The surface this binder covers is mostly helical and belongs to an archaeal PIN domain-containing protein. It mixes exposed aliphatic and aromatic side chains with lysines, arginines and acidic residues, and the 90-residue minibinder lies against it with three helices. Every structure here is a prediction, and every statement about binding is inferred from those structures without any measurement.

Target: MIYADTDFFLALLKPNDWLKENAKKILQKYKGKITTSEVTFIELMLLAKRHNLDPIRLASSVMAICNIEDTKYLRAAFYIKEHNVNVFDAFHAANCNGKIISSDSVYDRLGIERINLRELEE

Starting binder: MEFTKEEKKVLEILSEAFEDEVWFFVEYFGDSDISEEELAKKAENLAKKIIELYKEINGDPSIDAEELAKKFAALFMSEYKEVLEELKKQ

The predicted pose of the binder on its target:
């Protein structure tokens, strides 16, 4: 397995990237052998609006290239696109398994149980 | 074919998520050993995952995820075949 940095996926997925042809050649040569991590998904989501890229497409494409089955990346992308949640909050929401400690009320709107760091119950 | 308001919203999400994916698949899978049946199943499975997430996050609206995913995959494969046909003319 060969780890790919964010810029490999960006080269493939941006409409016009000067490295796109080399990225395509690498994808074909190492098909099925490319891996990455959650860091790549976060970075791509941060760049999505700048490059006019759909968050759900970004997640599904990286998952397809790397044979990733964990749906948390799709969930994070869904929060970003459909609920206008910022990237870091979206990934916190995707990782928390329905309960979170936070001062931010955004998680309440997503139906996540929150231990309110700002106002403790007696 | 009539779709409910919720089904139309989900189909819009799917369309945007699959935008440019026909060309991506043609360039990477059209030159590979993947069958049309296998590609259709991959599209259906991805669509189903997105539909199930939509239902979970939006209060479990009445959507048949299996049926809608199959309908979407058929539309995707129709477009894929059209693009592949155009490339063979070149």
């Amino acid at each position: 397995m060969i780890y790919a940095d964010t810029d490999f996926f960006l080269a493939l997925l941006k409409p016009n990237d000067w490295l796109k042809e080399n990225a395509k050649k690498i994808l074909q040569k190492y098909k099925g052998k490319i891996t990455t991590s959650e860091v790549t998904f976060i970075e791509l989501m941060l760049l999505a609006k700048r490059h006019n890229l759909d968050p759900i497409r970004l997640a599904s494409s990286v998952m397809a290239i790397c044979n990733i089955e964990d749906t948390k990346y799709l969930r994070a992308a869904f929060y970003i696109k459909e609920h206008n949640v910022n990237v870091f909050d979206a990934f916190h929401a995707a990782n928390c398994n329905g309960k979170i400690i936070s001062s931010d009320s955004v998680y309440d709107r997503l139906g996540i149980e929150r231990i309110n760091l700002r106002e403790l119950e007696e | 074919m009539e779709f409910t308001k919720e089904e139309k919203k989900v189909l819009e999400i799917l369309s945007e998520a699959f935008e440019d994916e026909v060309w991506f698949f043609v360039e990477y899978f059209g030159d590979s050993d993947i069958s049309e049946e296998e590609l259709a199943k991959k599209a259906e499975n991805l669509a189903k995952k997105i539909i199930e997430l939509y239902k979970e996050i939006n209060g479990d609206p009445s959507i048949d995820a299996e049926e809608l995913a199959k309908k979407f995959a058929a539309l995707f494969m129709s477009e894929y075949k059209e693009v592949l046909e155009e490339l063979k003319k070149q």

In the starting model, the binder's third helix sets L46, I50, L53, Y54 and I57 along a stretch of the target that includes I56, S60, L74, R75 and F78. The first helix reaches the target's I56, F78, K81 and E82, while the second runs from its R57 and S61 across to K24 and L27. All swaps are on the binder, and each candidate is built from the best design so far, initially this one.

The first candidate is I50S, and my prediction is that it weakens binding. The binder's I50, in the third helix, rests against the target's I56, but with serine there the binder can no longer be placed reliably. A small polar side chain probably leaves nonpolar surface uncovered. The starting design stays.

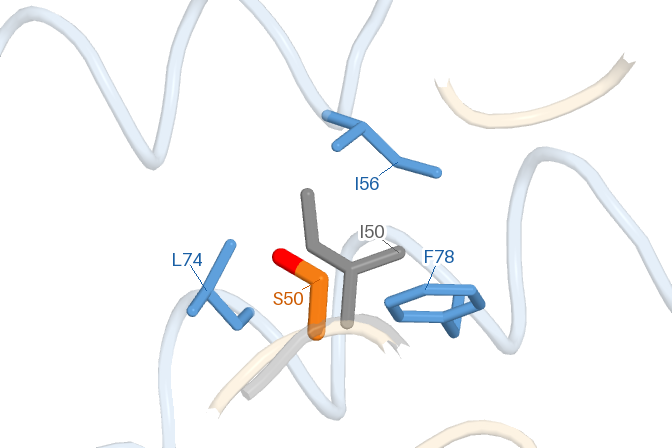
I50S beside the target's I56, L74 and F78, with the old side chain in gray, the new one in orange and target residues in blue. In every panel, a dashed line is a polar contact in that particular model; some don't hold up in repeat predictions, and the text doesn't count them.

The modelled complex with A17L/E21D/K49L binds less tightly than the starting design. Before the swaps, the binder's A17 touches the target's I56, its E21 forms a salt bridge with target R57 and a hydrogen bond to S61, and its K49 pairs with target E69 and leans on L74. Afterward the binding mode is uncertain. Leucine might crowd position 17, or aspartate might be too short at 21, but no single swap can be blamed. None is kept.

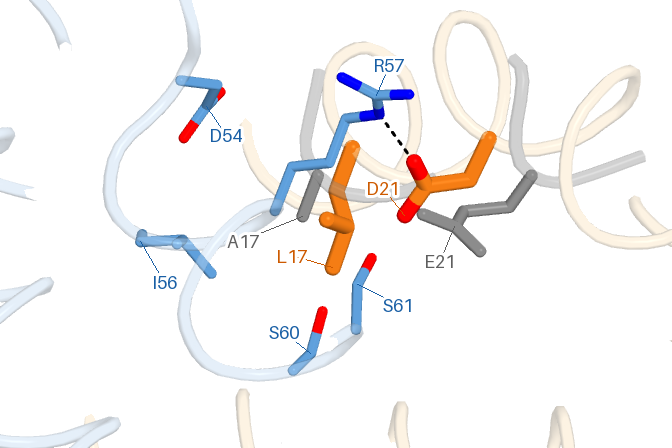
A17L and E21D with the target's D54, I56, R57, S60 and S61.

With L53V, predicted affinity increases. Leucine at this third-helix position meets the target's L74 and R75, whereas the smaller valine also reaches T71 and F78. The binder's I50 now touches target L74, its I57 touches target R75, and its D20 bridges to target R57. The binder loses the salt bridge from its E56 to target R75 and the contact from its I13 to target E82. A shorter side chain making wider contact suggests that the helix can settle more closely. This becomes the best design so far.

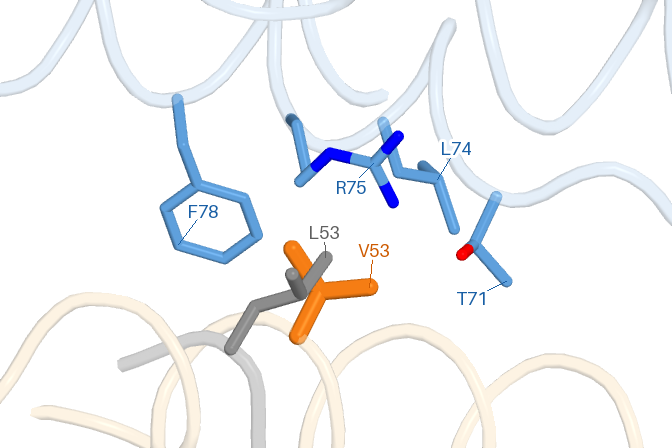
L53V among the target's T71, L74, R75 and F78.

For D20E/Y28H, computed affinity holds about steady. Glutamate at binder loop position 20 keeps the salt bridge to the target's R57, so either acid seems to reach. In the second helix, histidine gives up the tyrosine's contacts with target L27, Q28 and K31 and hydrogen-bonds to target K24 instead. The binder's F24 leaves target I65, while its I13 regains target E82. These exchanges may roughly cancel, and the pair is not retained.

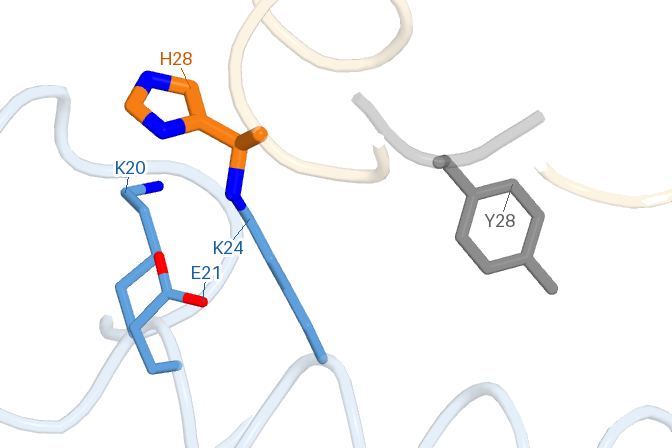
Y28H near the target's K20, E21 and K24, with the old binder laid onto the new pose.

The D20F/I57L candidate is expected to bind about as tightly as the best design so far. Phenylalanine at binder position 20 still lies against the target's R57 but cannot form a salt bridge. Leucine at binder position 57 covers the target's R75, F78 and Y79 just as isoleucine does. The salt bridge therefore looks dispensable in this combination, and the aromatic patch seems to accept either aliphatic shape. Neither swap goes forward.

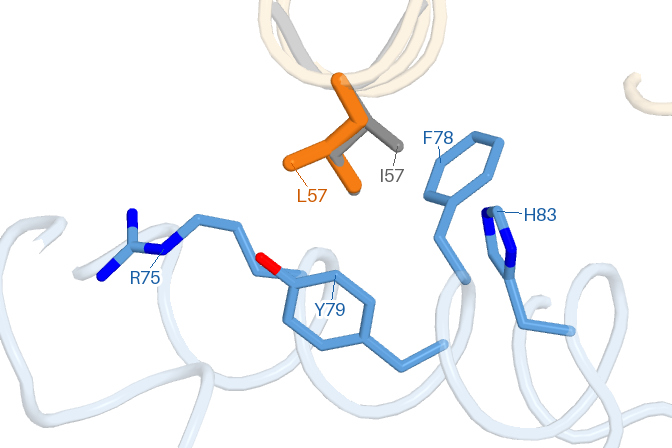
I57L against the target's R75, F78, Y79 and H83.

N45K makes a roughly equivalent binder in the predictions. The binder's N45, in the third helix, has no consistent partner, and the longer, positive lysine forms a salt bridge with the target's E69. An ion pair may gain little once it has paid for displacing water and restraining a flexible side chain. Asparagine stays.

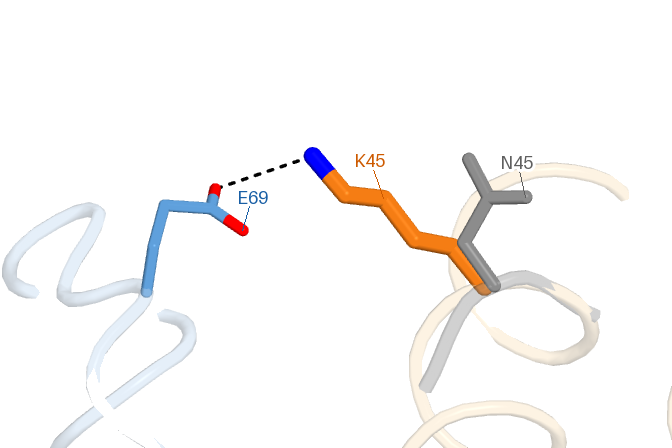
N45K and the target's E69.

I expect F24M/N58H to strengthen binding. In the binder's second helix, position 24 trades phenylalanine against the target's I65 for a more flexible methionine against target S61. At the end of the third helix, N58 has no regular contact, whereas histidine hydrogen-bonds to the target's E82. A better fit at 24 and the new polar contact at 58 are both plausible causes, and the candidate does not separate them. Both swaps join L53V in the best design so far.

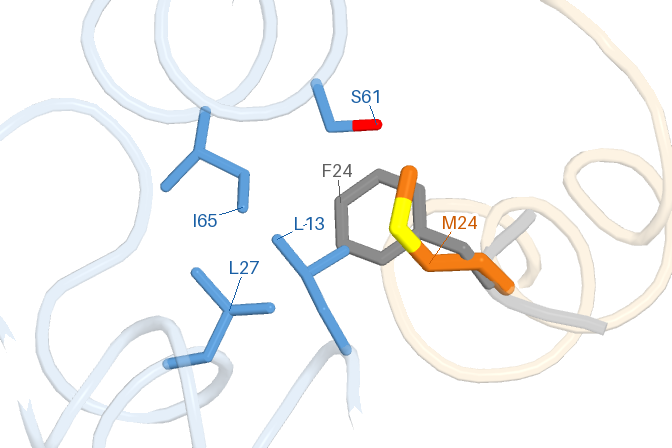
F24M with the target's L13, L27, S61 and I65.

The I57P complex is predicted to bind less tightly. Proline loses the hold that the binder's I57 has on the target's R75, F78 and Y79, and the neighboring binder H58 loses its hydrogen bond to target E82. The binder's K9 pairs with E82 instead, apparently without making up the difference. Proline lacks the backbone hydrogen that a helix needs, so it probably distorts the helix end as well as uncovering the patch. Isoleucine is retained.

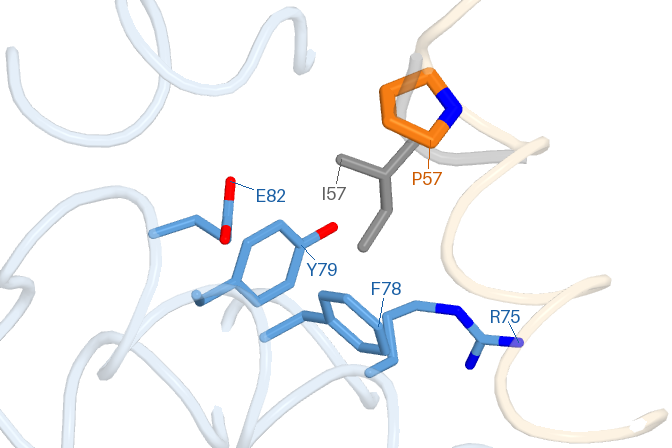
I57P beside the target's R75, F78, Y79 and E82.

With N45K, now on the design carrying F24M/N58H, modelled affinity roughly matches the best design so far. Lysine again turns a binder position with no steady partner into a salt bridge with the target's E69. The agreement across both backgrounds suggests that this charge pair adds little, and the swap is left out.

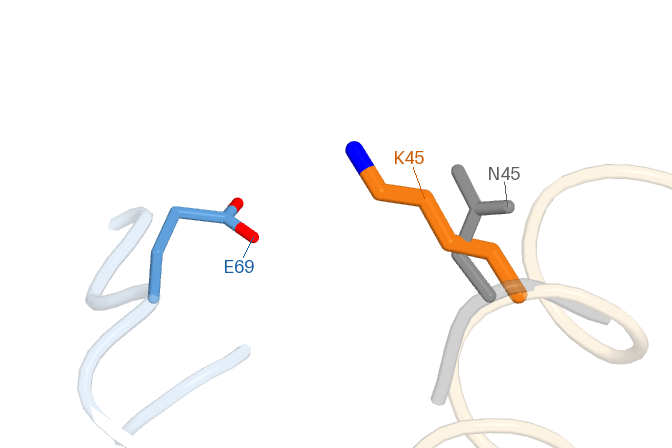
N45K next to the target's E69.

For D31N, predicted affinity stays about level. This residue in the binder's second helix only grazes the target's Q28, whether as aspartate or asparagine. Removing the charge while keeping the shape seems to matter little at so marginal a contact. The design keeps aspartate.

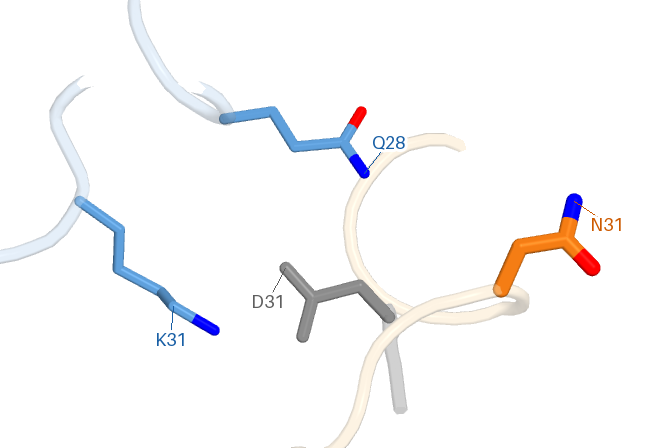
D31N near the target's Q28 and K31.

Taken alone, I50M is expected to bind less tightly than the best design so far. By now the binder's I50 touches the target's I56, L74 and F78. Methionine keeps I56 and L74 but loses F78. Together with the serine result, this suggests that nonpolar character is not enough here, and that isoleucine's branched shape fills the space better than a flexible, unbranched chain. I50 stays.

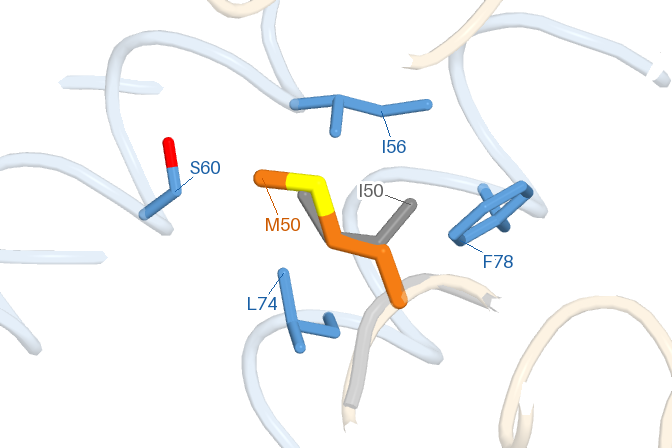
I50M among the target's I56, S60, L74 and F78.

A17K/Y28I/I34E gives a binder of about equal predicted strength. Lysine at binder position 17 loses alanine's contact with the target's I56 and its backbone hydrogen bond to D54, which it now only brushes. The binder's Y28 hydrogen-bonds to the backbone of target L12 and rests on L12, K24 and L27, while isoleucine makes only glancing contacts. In the binder's loop, E34 meets target K31 more fully than I34 does. The binder's M24 gains target L13, and its E27 switches its salt bridge from target K24 to K20. This region seems able to rearrange at little net cost, and the swaps are not adopted.

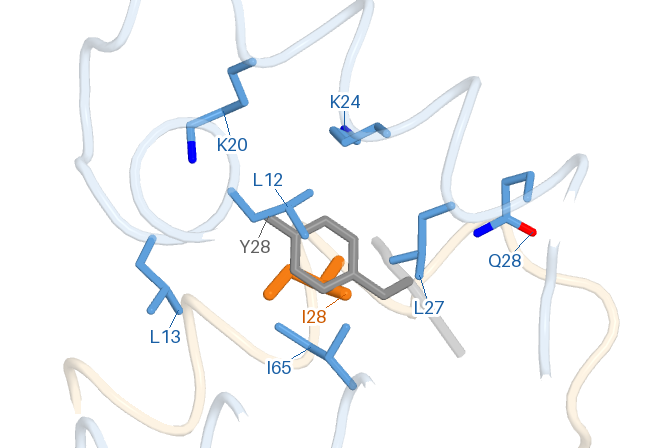
Y28I with the target's L12, L13, K20, K24, L27, Q28 and I65.

My prediction is that K49H leaves binding essentially unchanged. The salt bridge from the binder's K49 to the target's E69 becomes a hydrogen bond, and the histidine ring also touches target T71. The binder's N45 picks up a hydrogen bond to E69 too. A full positive charge thus appears unnecessary at position 49, though with no gain the lysine remains.

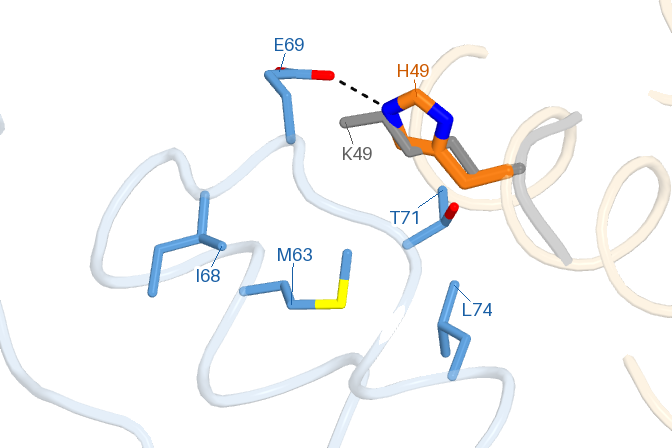
K49H beside the target's M63, I68, E69, T71 and L74.

The modelled complex with Y28I/D33E/K49H binds about as tightly as the best design so far. The binder's I28 rests on the target's L12 and L27 without tyrosine's hydrogen bond, and its E33 just reaches target K31, where D33 has no stable contact. Histidine at 49 repeats its contacts with target E69 and T71. As in the earlier Y28I candidate, the binder's M24 gains target L13 and its E27 moves from target K24 to K20. Position 28 again looks tolerant, and nothing is carried forward.

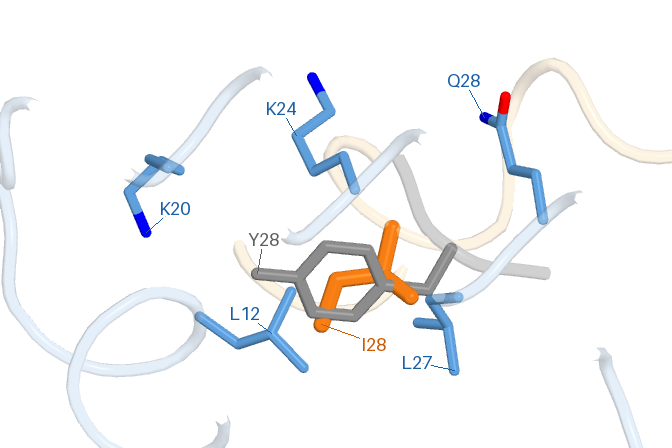
Y28I near the target's L12, K20, K24, L27 and Q28.

With F29Y/I50T/V53F, predicted affinity falls sharply. The binder's F29 only skims the target's A64, but its I50 and V53 together cover target I56, T71, L74, R75 and F78. After the swaps, no dependable binding arrangement emerges. Threonine makes position 50 smaller and more polar while phenylalanine adds bulk at 53, and either could upset the fit, although the effects are not isolated. The swaps are discarded.

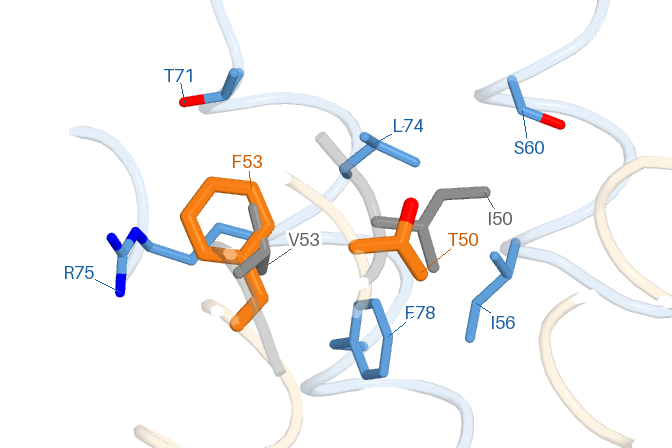
V53F and I50T with the target's I56, S60, T71, L74, R75 and F78.

For E27K/F29S/V53F, computed affinity declines steeply. Reversing the charge at binder position 27 removes the salt bridge to the target's K24, and serine at 29 exchanges a faint contact with target A64 for one with K31. Phenylalanine at 53 touches the same target residues as valine, but the binder shifts. Its A17 leaves target I56, which its I13 takes over, its Y28 leaves target L27, and its L46 leaves target S60. The large ring may prop the helix away, which would fit both V53F candidates and the gain from L53V, but the charge reversal could also contribute. None of these is kept.

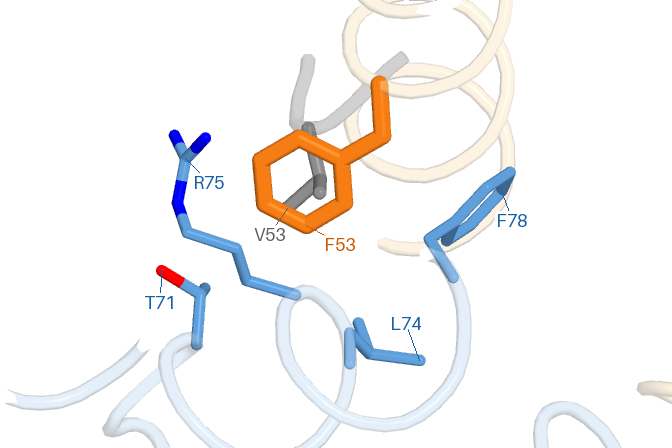
V53F against the target's T71, L74, R75 and F78.

The K5E/F25H/K49L candidate is predicted to bind more tightly than the best design so far. Binder positions 5 and 25, in the first and second helices, have no lasting target contact before or after. At 49, leucine lies against the target's E69 in place of lysine's salt bridge. Leucine favors helices and may fit well here, but the contacts do not clearly explain the gain, and indirect effects of the other swaps are possible. K49L also appears in the weaker A17L/E21D/K49L candidate, so it is no guarantee of improvement. All three swaps are carried forward.

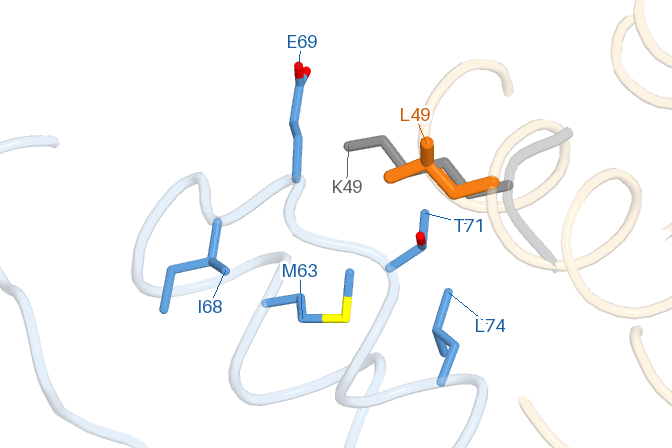
K49L with the target's M63, I68, E69, T71 and L74.

This last candidate is the best overall. It carries K5E/F24M/F25H/K49L/L53V/N58H, has a confidently modelled interface, and is predicted to bind far better than the starting design.

Final binder: MEFTEEEKKVLEILSEAFEDEVWMHVEYFGDSDISEEELAKKAENLAKLIIEVYKEIHGDPSIDAEELAKKFAALFMSEYKEVLEELKKQ

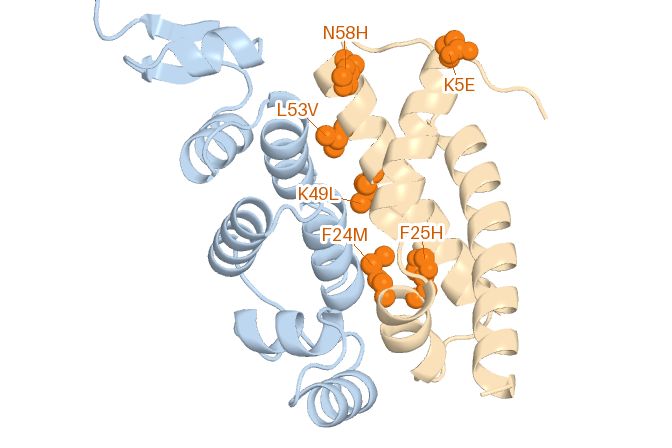
The whole final complex, with the target in pale blue, the binder in pale orange and side chains that differ from the start as orange spheres.

The predictions favor a binder whose third helix fits closely over the target's T71, L74, R75, F78 and Y79. Binder position 50 does best with isoleucine, 53 with a compact valine, and 57 with isoleucine or, apparently, leucine. The binder's I13 and Y54 complete the cover of target F78, its A17 meets target I56, and its L46 meets target S60. Methionine at 24 with histidine at 58 is favored as a pair, the histidine hydrogen-bonding to target E82. Leucine at 49 is supported only in company with E5 and H25.

Around this core, the final model pairs the binder's E16, D20, E27 and E56 with the target's K81, R57, K24 and R75, respectively, and binder K42 hydrogen-bonds to target N67 and the backbone of A64. Binder positions 20, 28 and 31 appear tolerant, and an extra salt bridge from 45 to target E69 brings no clear predicted gain. The predictions argue against serine or methionine at 50 and proline at 57. From combined swaps only, they also caution against threonine at 50, phenylalanine at 53 and a positive charge at 27. On this surface, they favor side chains of the right size and shape on the nonpolar patch over additional charge pairs around it.